# Mutating a nanobody against a heavy metal-associated domain

The target was a heavy metal-associated domain-containing protein from Comamonadaceae.

Target sequence: MKSVILKVEGMSCNGCAERIRAGVVAQPGVQNANVSFDQGQARVLYDQQATDESRLVDAVEKLGFRVVSRTAL

Starting nanobody, numbered sequentially along the chain: QVQLQESGGGLVQPGGSLRLSCAASGDLSNIIMTGWYRQAPGHQRELVAVKSSDGKTGYTESVKGRFTISRDNARKMVYLQMNSLKPEDTAVYYCNAVRFTRTGGIREWYDYWGQGTQVTVSS

Structure prediction before any mutation:
Amino acid sequence: MKSVILKVEGMSCNGCAERIRAGVVAQPGVQNANVSFDQGQARVLYDQQATDESRLVDAVEKLGFRVVSRTAL
Amino acid sequence: QVQLQESGGGLVQPGGSLRLSCAASGDLSNIIMTGWYRQAPGHQRELVAVKSSDGKTGYTESVKGRFTISRDNARKMVYLQMNSLKPEDTAVYYCNAVRFTRTGGIREWYDYWGQGTQVTVSS
């Protein structure tokens, strides 16, 4: 299991944060996500054998948001 | 619950150093990461540094090579060593702890925050 913290631009409300969370947890290999509108960030816990950071970034960006940085753990 | 208390902030000249401390108390079970965030007036609180329970670290790009997060599990302390400080590092710095639990299939994230300590970098 690995974690990544994504800095996300384009969240205008808590509804945006929930859309990101729901879309990310639907990805294969994602165990959970915590998305904060106030901080403009998404924390994602995932199985590195099933997915990777680039796929998670793509999932967020396909929802119409921009990932401007990532911090891997 | 978790209580976090920061200390070690202050006024420092550009190029200087400070070491922030965060004392943790309470129920520390299932804390999966600890870290430091900062907030300047008119800005969102932003990630500075994070350390996972298994010892991996991450830093925001603007502080890489200058800041170091460390943890003393026996003393329940988290530290942020800040070197080569710049005026843009001026902010209130907050200690953060994250609990993640999976009980009966229910997955819950909890954030705990300290009160903050002011760091001012000014000549």
């Amino acid at each position: 299991m690995k974690s990544v913290i994504l800095k996300v631009e384009g969240m205008s409300c808590n509804g945006c944060a929930e859309r990101i969370r729901a879309g990310v947890v639907a990805q294969p290999g994602v165990q959970n996500a915590n998305v904060s509108f106030d901080q403009g960030q998404a924390r994602v816990l995932y199985d590195q054998q099933a997915t990777d950071e680039s796929r998670l970034v793509d999932a967020v960006e396909k929802l119409g948001f921009r990932v401007v940085s990532r911090t891997a753990l | 619950q978790v209580q976090l208390q920061e200390s070690g902030g202050g006024l420092v000249q550009p190029g200087g150093s400070l070491r922030l401390s965060c004392a943790a108390s309470g129920d520390l079970s299932n804390i999966i990461m600890t870290g430091w965030y900062r907030q300047a007036p008119g800005h969102q609180r932003e990630l500075v540094a994070v350390k996972s329970s298994d010892g991996k670290t991450g830093y925001t790009e603007s502080v890489k090579g200058r800041f170091t997060i460390s943890r003393d599990n026996a003393r329940k302390m988290v530290y942020l060593q800040m070197n080569s400080l710049k005026p843009e590092d001026t902010a209130v710095y907050y200690c953060n702890a994250v609990r993640f639990t999976r009980t009966g299939g229910i997955r819950e994230w909890y954030d705990y925050w300290g009160q903050g300590t002011q760091v001012t970098v000014s000549s």

All structures and binding outcomes described here came from a predictive model, not from measurements.

## Trp109Tyr

Relative to the starting design, which served as the first reference, Trp109Tyr made the nanobody a far poorer predicted binder. In the binder's CDR3 loop, Trp109 had rested against target Ala33, Asn34 and Arg43. The mutant could not be placed reliably on the target, so its contacts were unknown. The smaller tyrosine ring probably could not cover these strand residues as the indole had. Trp109 was kept.

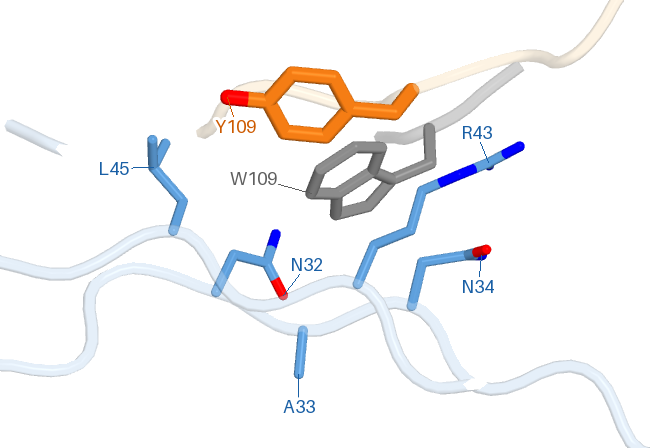
Trp109Tyr laid onto the reference pose near target Asn32, Ala33, Asn34, Arg43 and Leu45, with the old side chain gray, the new one orange and target residues blue. Each close-up shows one of several predicted models, with close polar atoms joined by dashes; a bond that most other predictions lack is treated as absent in the text.

## Gly58Leu

With Gly58Leu, the binder was predicted to grip the target much worse. Gly58, in CDR2, had just brushed Thr71, Ala72 and Leu73 in the target's last strand, and the mutant gave no trustworthy binding arrangement. Glycine lets a neighbouring chain approach closely, so leucine may have obstructed that approach. The mutation was dropped.

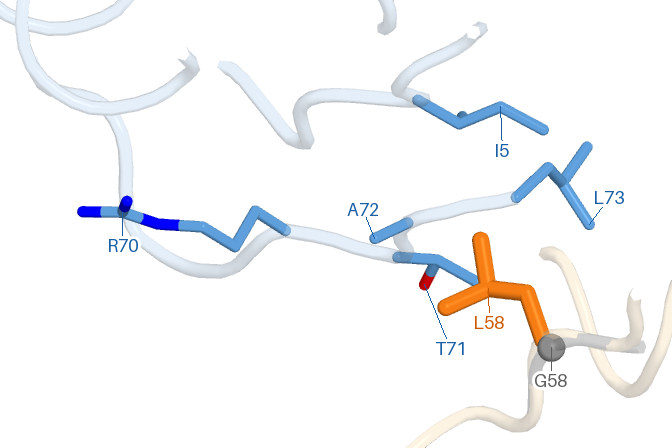
Gly58Leu laid onto the reference pose, with target Ile5, Thr71, Ala72 and Leu73.

## Arg102Gln

In the Arg102Gln mutant, the modelled interaction with the target was strengthened. Arg102 in CDR3 had grazed target Gln31, whereas the glutamine made no lasting contact. Elsewhere, binder Val98 came to rest against target Arg43. Removing a long, charged side chain may have let the loop settle differently, an indirect effect at most. This mutant became the reference.

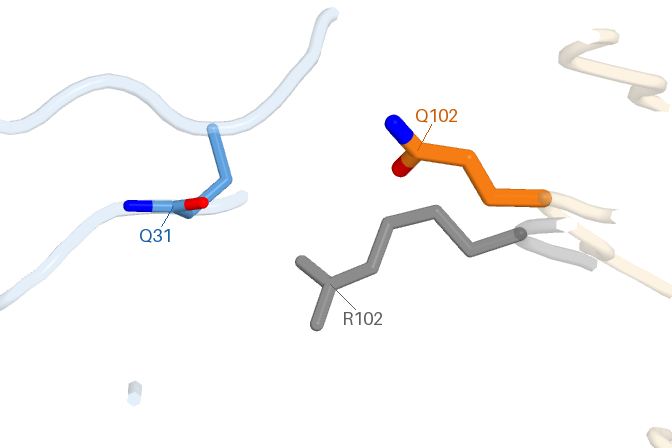
Arg102Gln beside target Gln31.

## Gly58Ser

With Gly58Ser, the prediction was that the binder would hold the target far less avidly. The glycine's light contact with target Thr71, Ala72 and Leu73 gave way to a complex too uncertain to interpret. Since even serine was not tolerated, the position seemed to need either no side chain or a backbone shape that glycine adopts most easily. Gly58 stayed.

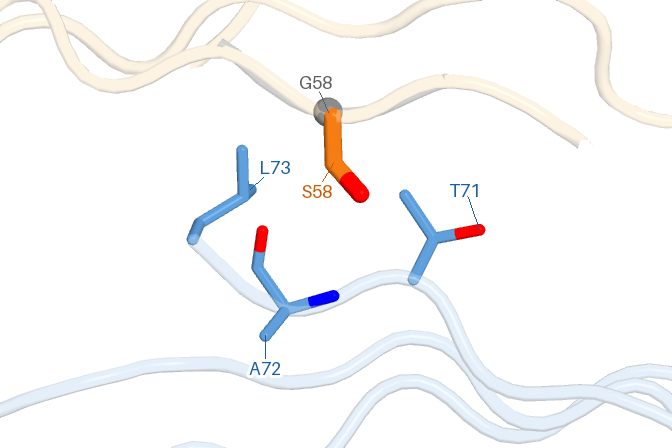
Gly58Ser laid onto the reference pose, with target Thr71, Ala72 and Leu73.

## Trp109Tyr on the Gln102 background

Next to the reference, the Trp109Tyr mutant was computed to bind much worse. Binder Trp109 had by now formed a hydrogen bond to target Asn32 and lay across Asn32, Ala33, Asn34, Arg43 and Leu45. With tyrosine, the binder again found no dependable placement. An aromatic ring with a polar group was apparently not enough without the indole's size and shape, and tryptophan was retained.

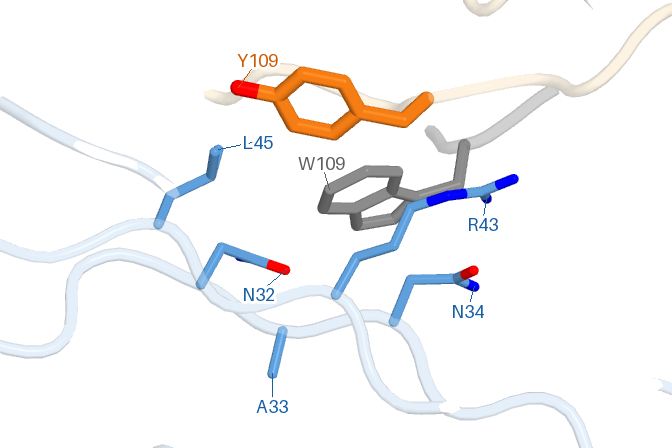
Trp109Tyr laid onto the reference pose, with target Asn32, Ala33, Asn34, Arg43 and Leu45.

## Asp111Glu

Predicted affinity after Asp111Glu was greatly reduced. Asp111 in CDR3 had formed a salt bridge with target Arg43, and the mutant's position on the target was left unresolved. Glutamate carries the same charge on a side chain one methylene longer, which suggested that the reach of the acid mattered. The reference was unchanged.

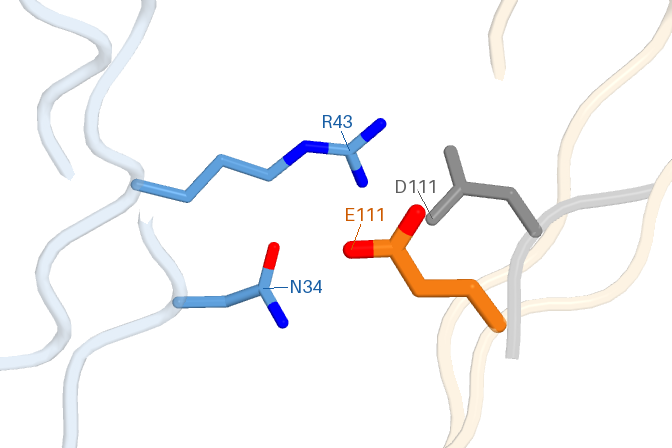
Asp111Glu with target Asn34 and Arg43.

## Phe100Asn

Relative to the reference, Phe100Asn made the nanobody a roughly equivalent binder in the model. Phe100 in CDR3 had leaned on target Asn32 and Leu45, while the asparagine only just reached Asn32. Binder Val98 lost its contact with target Arg43, and binder Trp109 lost its hydrogen bond to target Asn32 and its packing against Ala33. The contacts did not explain why these losses cost so little, but the phenyl ring appeared dispensable. The mutation was not carried forward.

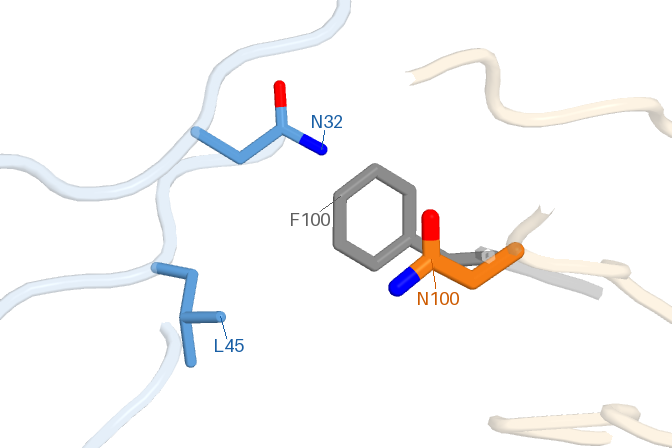
Phe100Asn with target Asn32 and Leu45.

## Tyr59Trp

With Tyr59Trp, the binder was expected to grip the target far worse. Tyr59 in CDR2 had made only glancing contact with target Thr71, yet the mutant yielded no credible complex. Losing so light a contact would hardly account for this. The larger ring may instead have crowded the close approach around neighbouring binder Gly58. Tyr59 was kept.

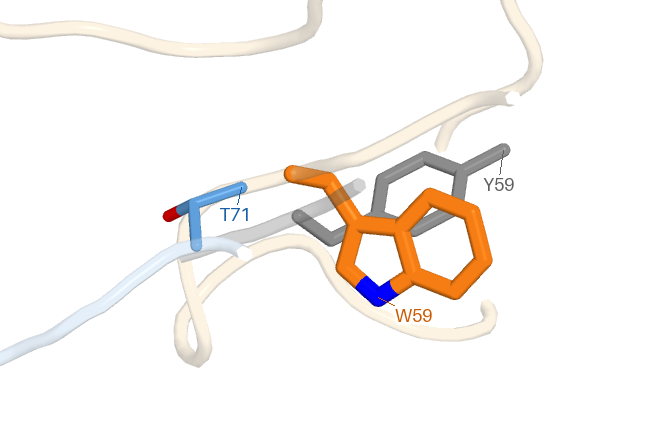
Tyr59Trp beside target Thr71.

## Phe100Leu

In the Phe100Leu mutant, the predicted interaction was strengthened. The binder's phenylalanine had pressed against target Asn32 and Leu45, and leucine touched both only lightly, so added contact was not the explanation. Unlike asparagine, leucine left the contacts of binder Val98 and Trp109 intact. It may have relieved some bulk while remaining hydrophobic enough to support the loop. The mutant, carrying Leu100 and Gln102, became the reference.

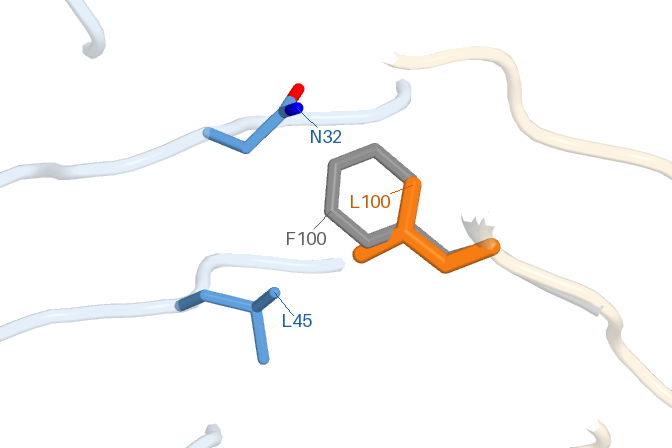
Phe100Leu with target Asn32 and Leu45.

## Arg107Ser

With Arg107Ser, the binder was predicted to bind the target far more avidly. Arg107 in CDR3 had lain against target Asn32, and serine formed a hydrogen bond with that residue instead. A short hydroxyl side chain suits an asparagine amide and has little flexibility to lose on binding. The new bond, the loss of bulk and the loss of positive charge could each have contributed. Ser107 joined Leu100 and Gln102 in the reference.

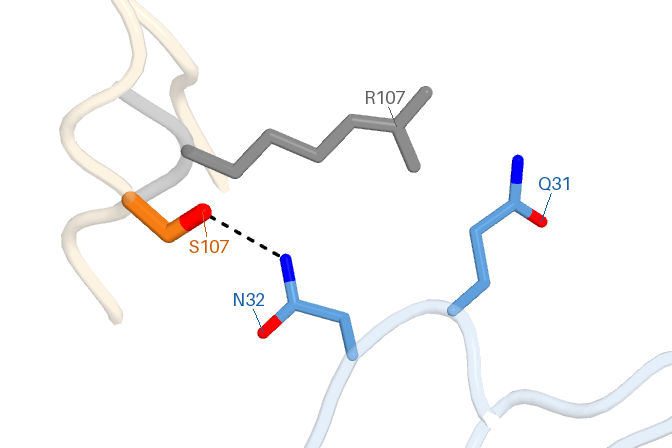
Arg107Ser with target Gln31 and Asn32.

## Trp109Phe

Next to the reference, the Trp109Phe mutant bound much worse in the model. Phenylalanine still covered target Ala33, Asn34 and Arg43. However, it lost the tryptophan's packing against Asn32 and Leu45, along with its hydrogen bonds to Asn32 and the Ala33 backbone.

The surrounding interface also shifted. Binder Tyr37 lost its hydrogen bond to target Arg43, which binder Met33 now touched. Binder Gln44 moved its hydrogen bond from the backbone of target Asp38 to that of Phe37, and binder Ser107 bonded to target Asn32 through its backbone instead of its side chain. Together with the tyrosine mutants, this suggested that both the breadth and the hydrogen bonding geometry of tryptophan mattered. Trp109 stayed.

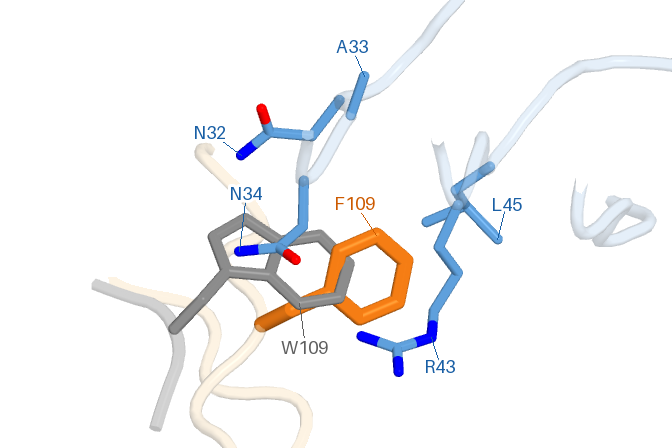
Trp109Phe with target Asn32, Ala33, Asn34, Arg43 and Leu45.

## Ser53Asp

Computed affinity after Ser53Asp was essentially unchanged. Neither serine nor aspartate at this CDR2 position kept up any contact with the target, so the new negative charge presumably had no partner to attract or repel. The mutation was not adopted.

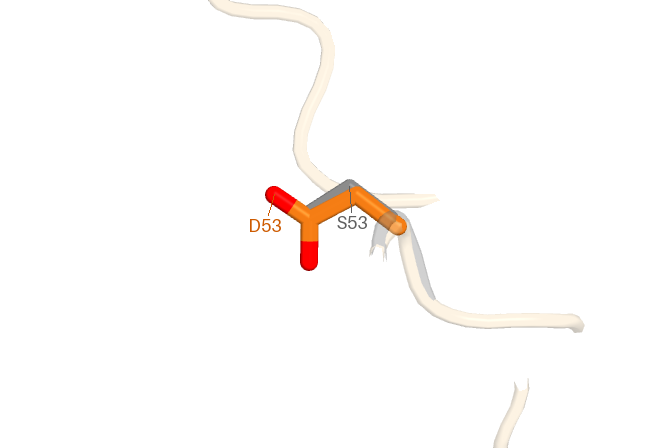
Ser53Asp, with no target residue close enough to be drawn.

## Tyr59His

Relative to the reference, Tyr59His left the nanobody about as good a predicted binder. Histidine skimmed target Thr71 just as the binder's tyrosine had. Set beside Tyr59Trp, this suggested a position that contributed little directly and accepted a smaller ring but not a larger one. The reference kept Tyr59.

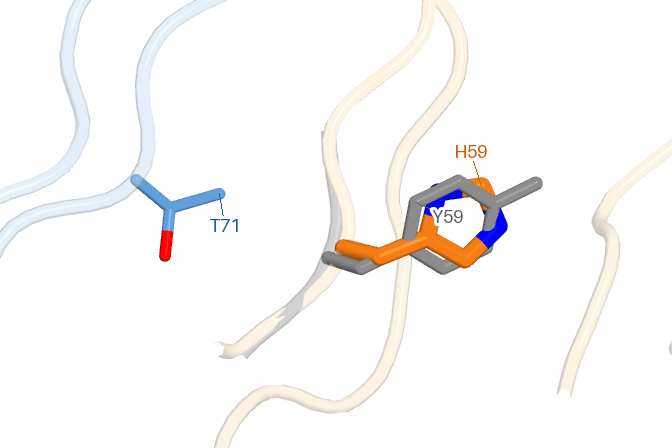
Tyr59His beside target Thr71.

## Gln102Arg

With Gln102Arg, which restored the starting residue, the modelled binder gripped the target about the same. Binder Gln102 had been in faint contact with target Asn32, and the arginine had no persistent partner. Glutamine's earlier advantage was therefore no longer evident with Leu100 and Ser107 present, suggesting that it depended on the rest of CDR3. Gln102 remained in the reference.

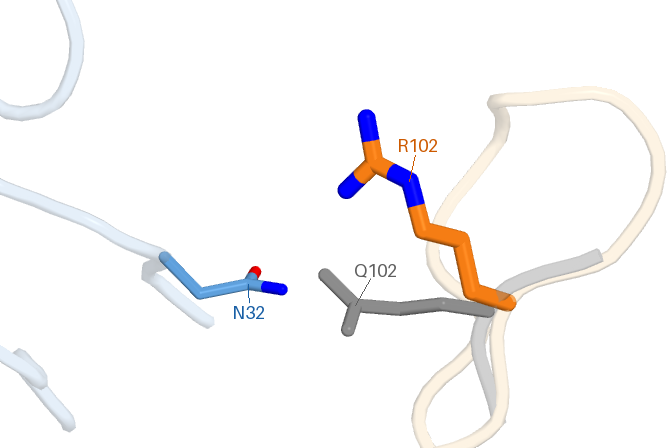
Gln102Arg beside target Asn32.

## Lys56Ser

In the Lys56Ser mutant, the computed interaction was preserved. Lys56 in CDR2 had sat against target Leu73, and the much shorter serine did so too. The contact appeared to need neither lysine's charge nor its length. With no clear gain, the mutation was set aside.

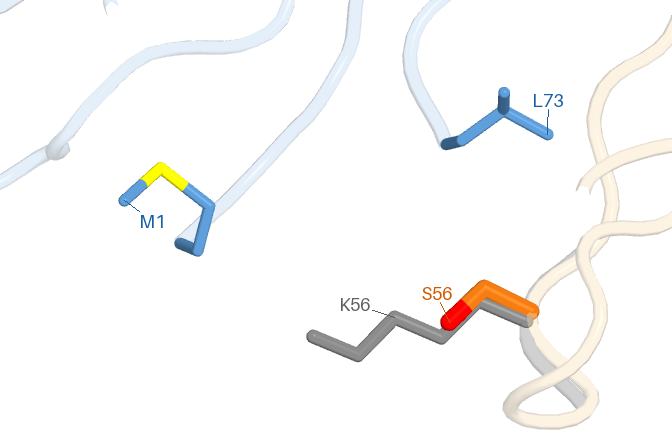
Lys56Ser with target Met1 and Leu73.

## Asp111Glu on the Leu100/Gln102/Ser107 background

With Asp111Glu, the binder was again expected to bind far less avidly. Its aspartate had still been paired with target Arg43, and with glutamate the model could not settle on a bound arrangement. The improvements elsewhere in CDR3 did not compensate, supporting the idea that this salt bridge required precise geometry. Asp111 was kept.

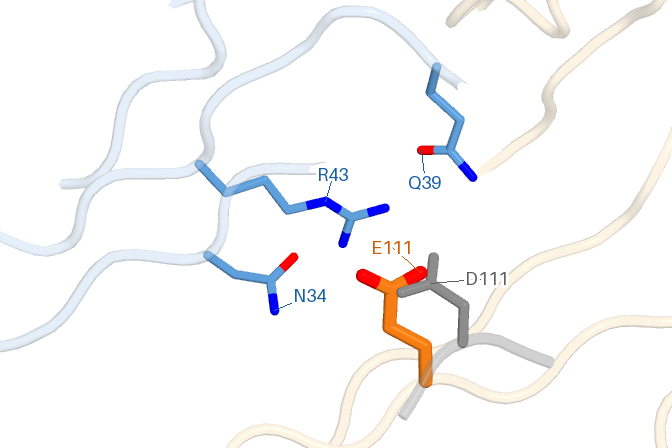
Asp111Glu with target Asn34, Gln39 and Arg43.

## Ser107His

Next to the reference, the Ser107His mutant was predicted to bind worse. Like the binder's serine, histidine hydrogen bonded to target Asn32, but it also pressed against that residue, as the original arginine had. Both larger residues fared worse than serine, so a hydrogen bond alone seemed insufficient and small size probably mattered. Ser107 was retained.

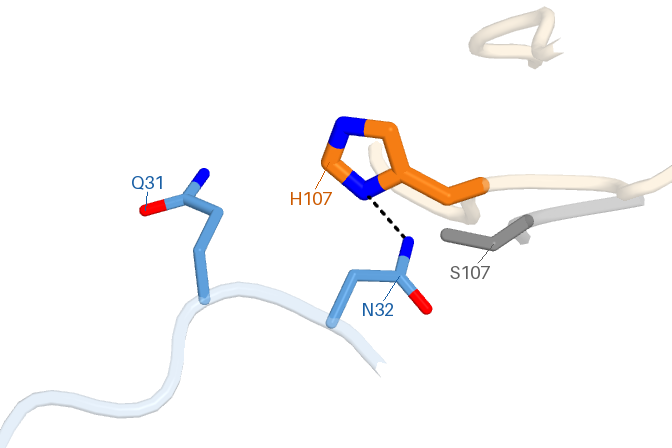
Ser107His with target Gln31 and Asn32.

## Lys56Gln

Modelled affinity after Lys56Gln was about the same. Glutamine took over the contact between the binder's lysine and target Leu73. Lysine, serine and glutamine had all performed alike here, pointing to a position tolerant of different polar side chains. The reference kept Lys56.

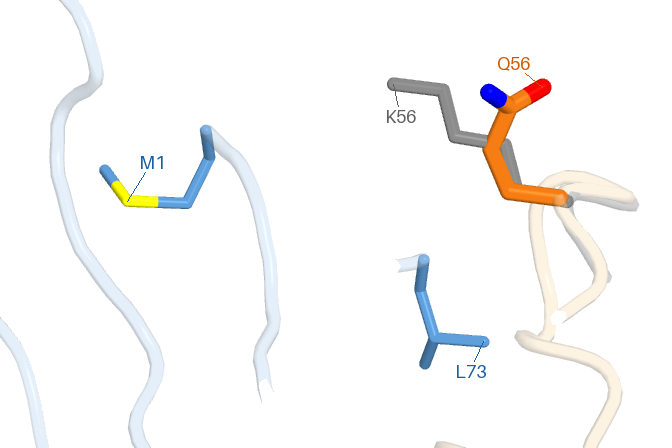
Lys56Gln with target Met1 and Leu73.

## Gly58Trp

Relative to the reference, Gly58Trp made the nanobody a far poorer binder by prediction. Binder Gly58 had still lain lightly along target Thr71, Ala72 and Leu73, and no reliable contacts could be assigned to the mutant. Tryptophan thus behaved like leucine and serine, consistent with a need for glycine's lack of bulk or its backbone freedom. The mutation was discarded.

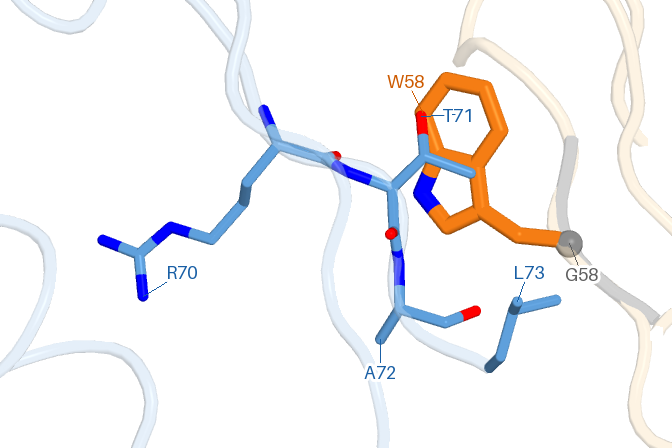
Gly58Trp laid onto the reference pose, with target Arg70, Thr71, Ala72 and Leu73.

## Phe100Leu/Arg102Gln/Arg107Ser

The best design carried Phe100Leu/Arg102Gln/Arg107Ser, all in CDR3. It was predicted to bind far better than the starting nanobody, and its interface was modelled with confidence.

Final sequence: QVQLQESGGGLVQPGGSLRLSCAASGDLSNIIMTGWYRQAPGHQRELVAVKSSDGKTGYTESVKGRFTISRDNARKMVYLQMNSLKPEDTAVYYCNAVRLTQTGGISEWYDYWGQGTQVTVSS

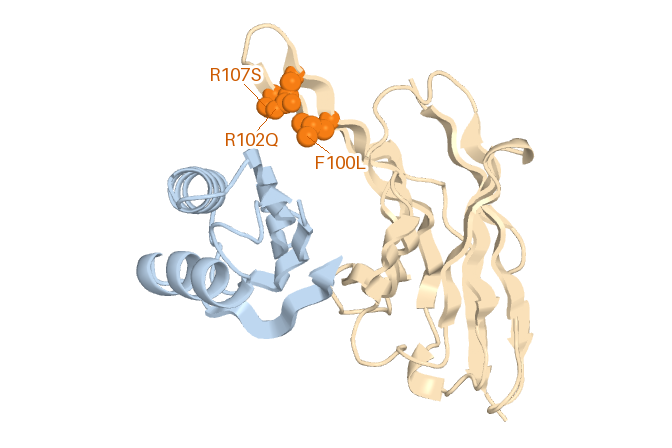
The whole final complex, with the target pale blue, the binder pale orange and the side chains changed by Phe100Leu/Arg102Gln/Arg107Ser as orange spheres.

## What the predictions favored

The predictions favored a binder anchored by CDR3 on the target strands bearing Asn32 to Asn34, Arg43 and Leu45. Binder position 109 called for tryptophan, which spanned this surface and hydrogen bonded to target Asn32 and the Ala33 backbone. Position 111 called for aspartate to pair with target Arg43, which binder Val98 and Tyr37 also engaged. Near target Asn32, smaller binder side chains did best: a hydrogen bonding serine at 107 and a hydrophobic leucine at 100. Glutamine at 102 helped early but was later interchangeable with arginine.

A hydrophobic patch lay alongside, where binder Met33, Leu47 and Val50 together met target Ile5, Thr71 and Leu73. Framework residues Tyr37, Gln44 and Trp113 of the binder held the region of target Asp38, Gln39 and Gln41. None of these binder residues was mutated, so their preferences remained untested. Binder positions 53 and 56 accepted the polar replacements tried, without benefit.

The predictions favored keeping glycine at binder position 58 and avoiding a larger ring at 59, bulky residues at 107, smaller aromatics at 109 and the longer acid at 111. At the Trp109 and Asp111 anchors, even chemically conservative mutations brought large losses in predicted binding.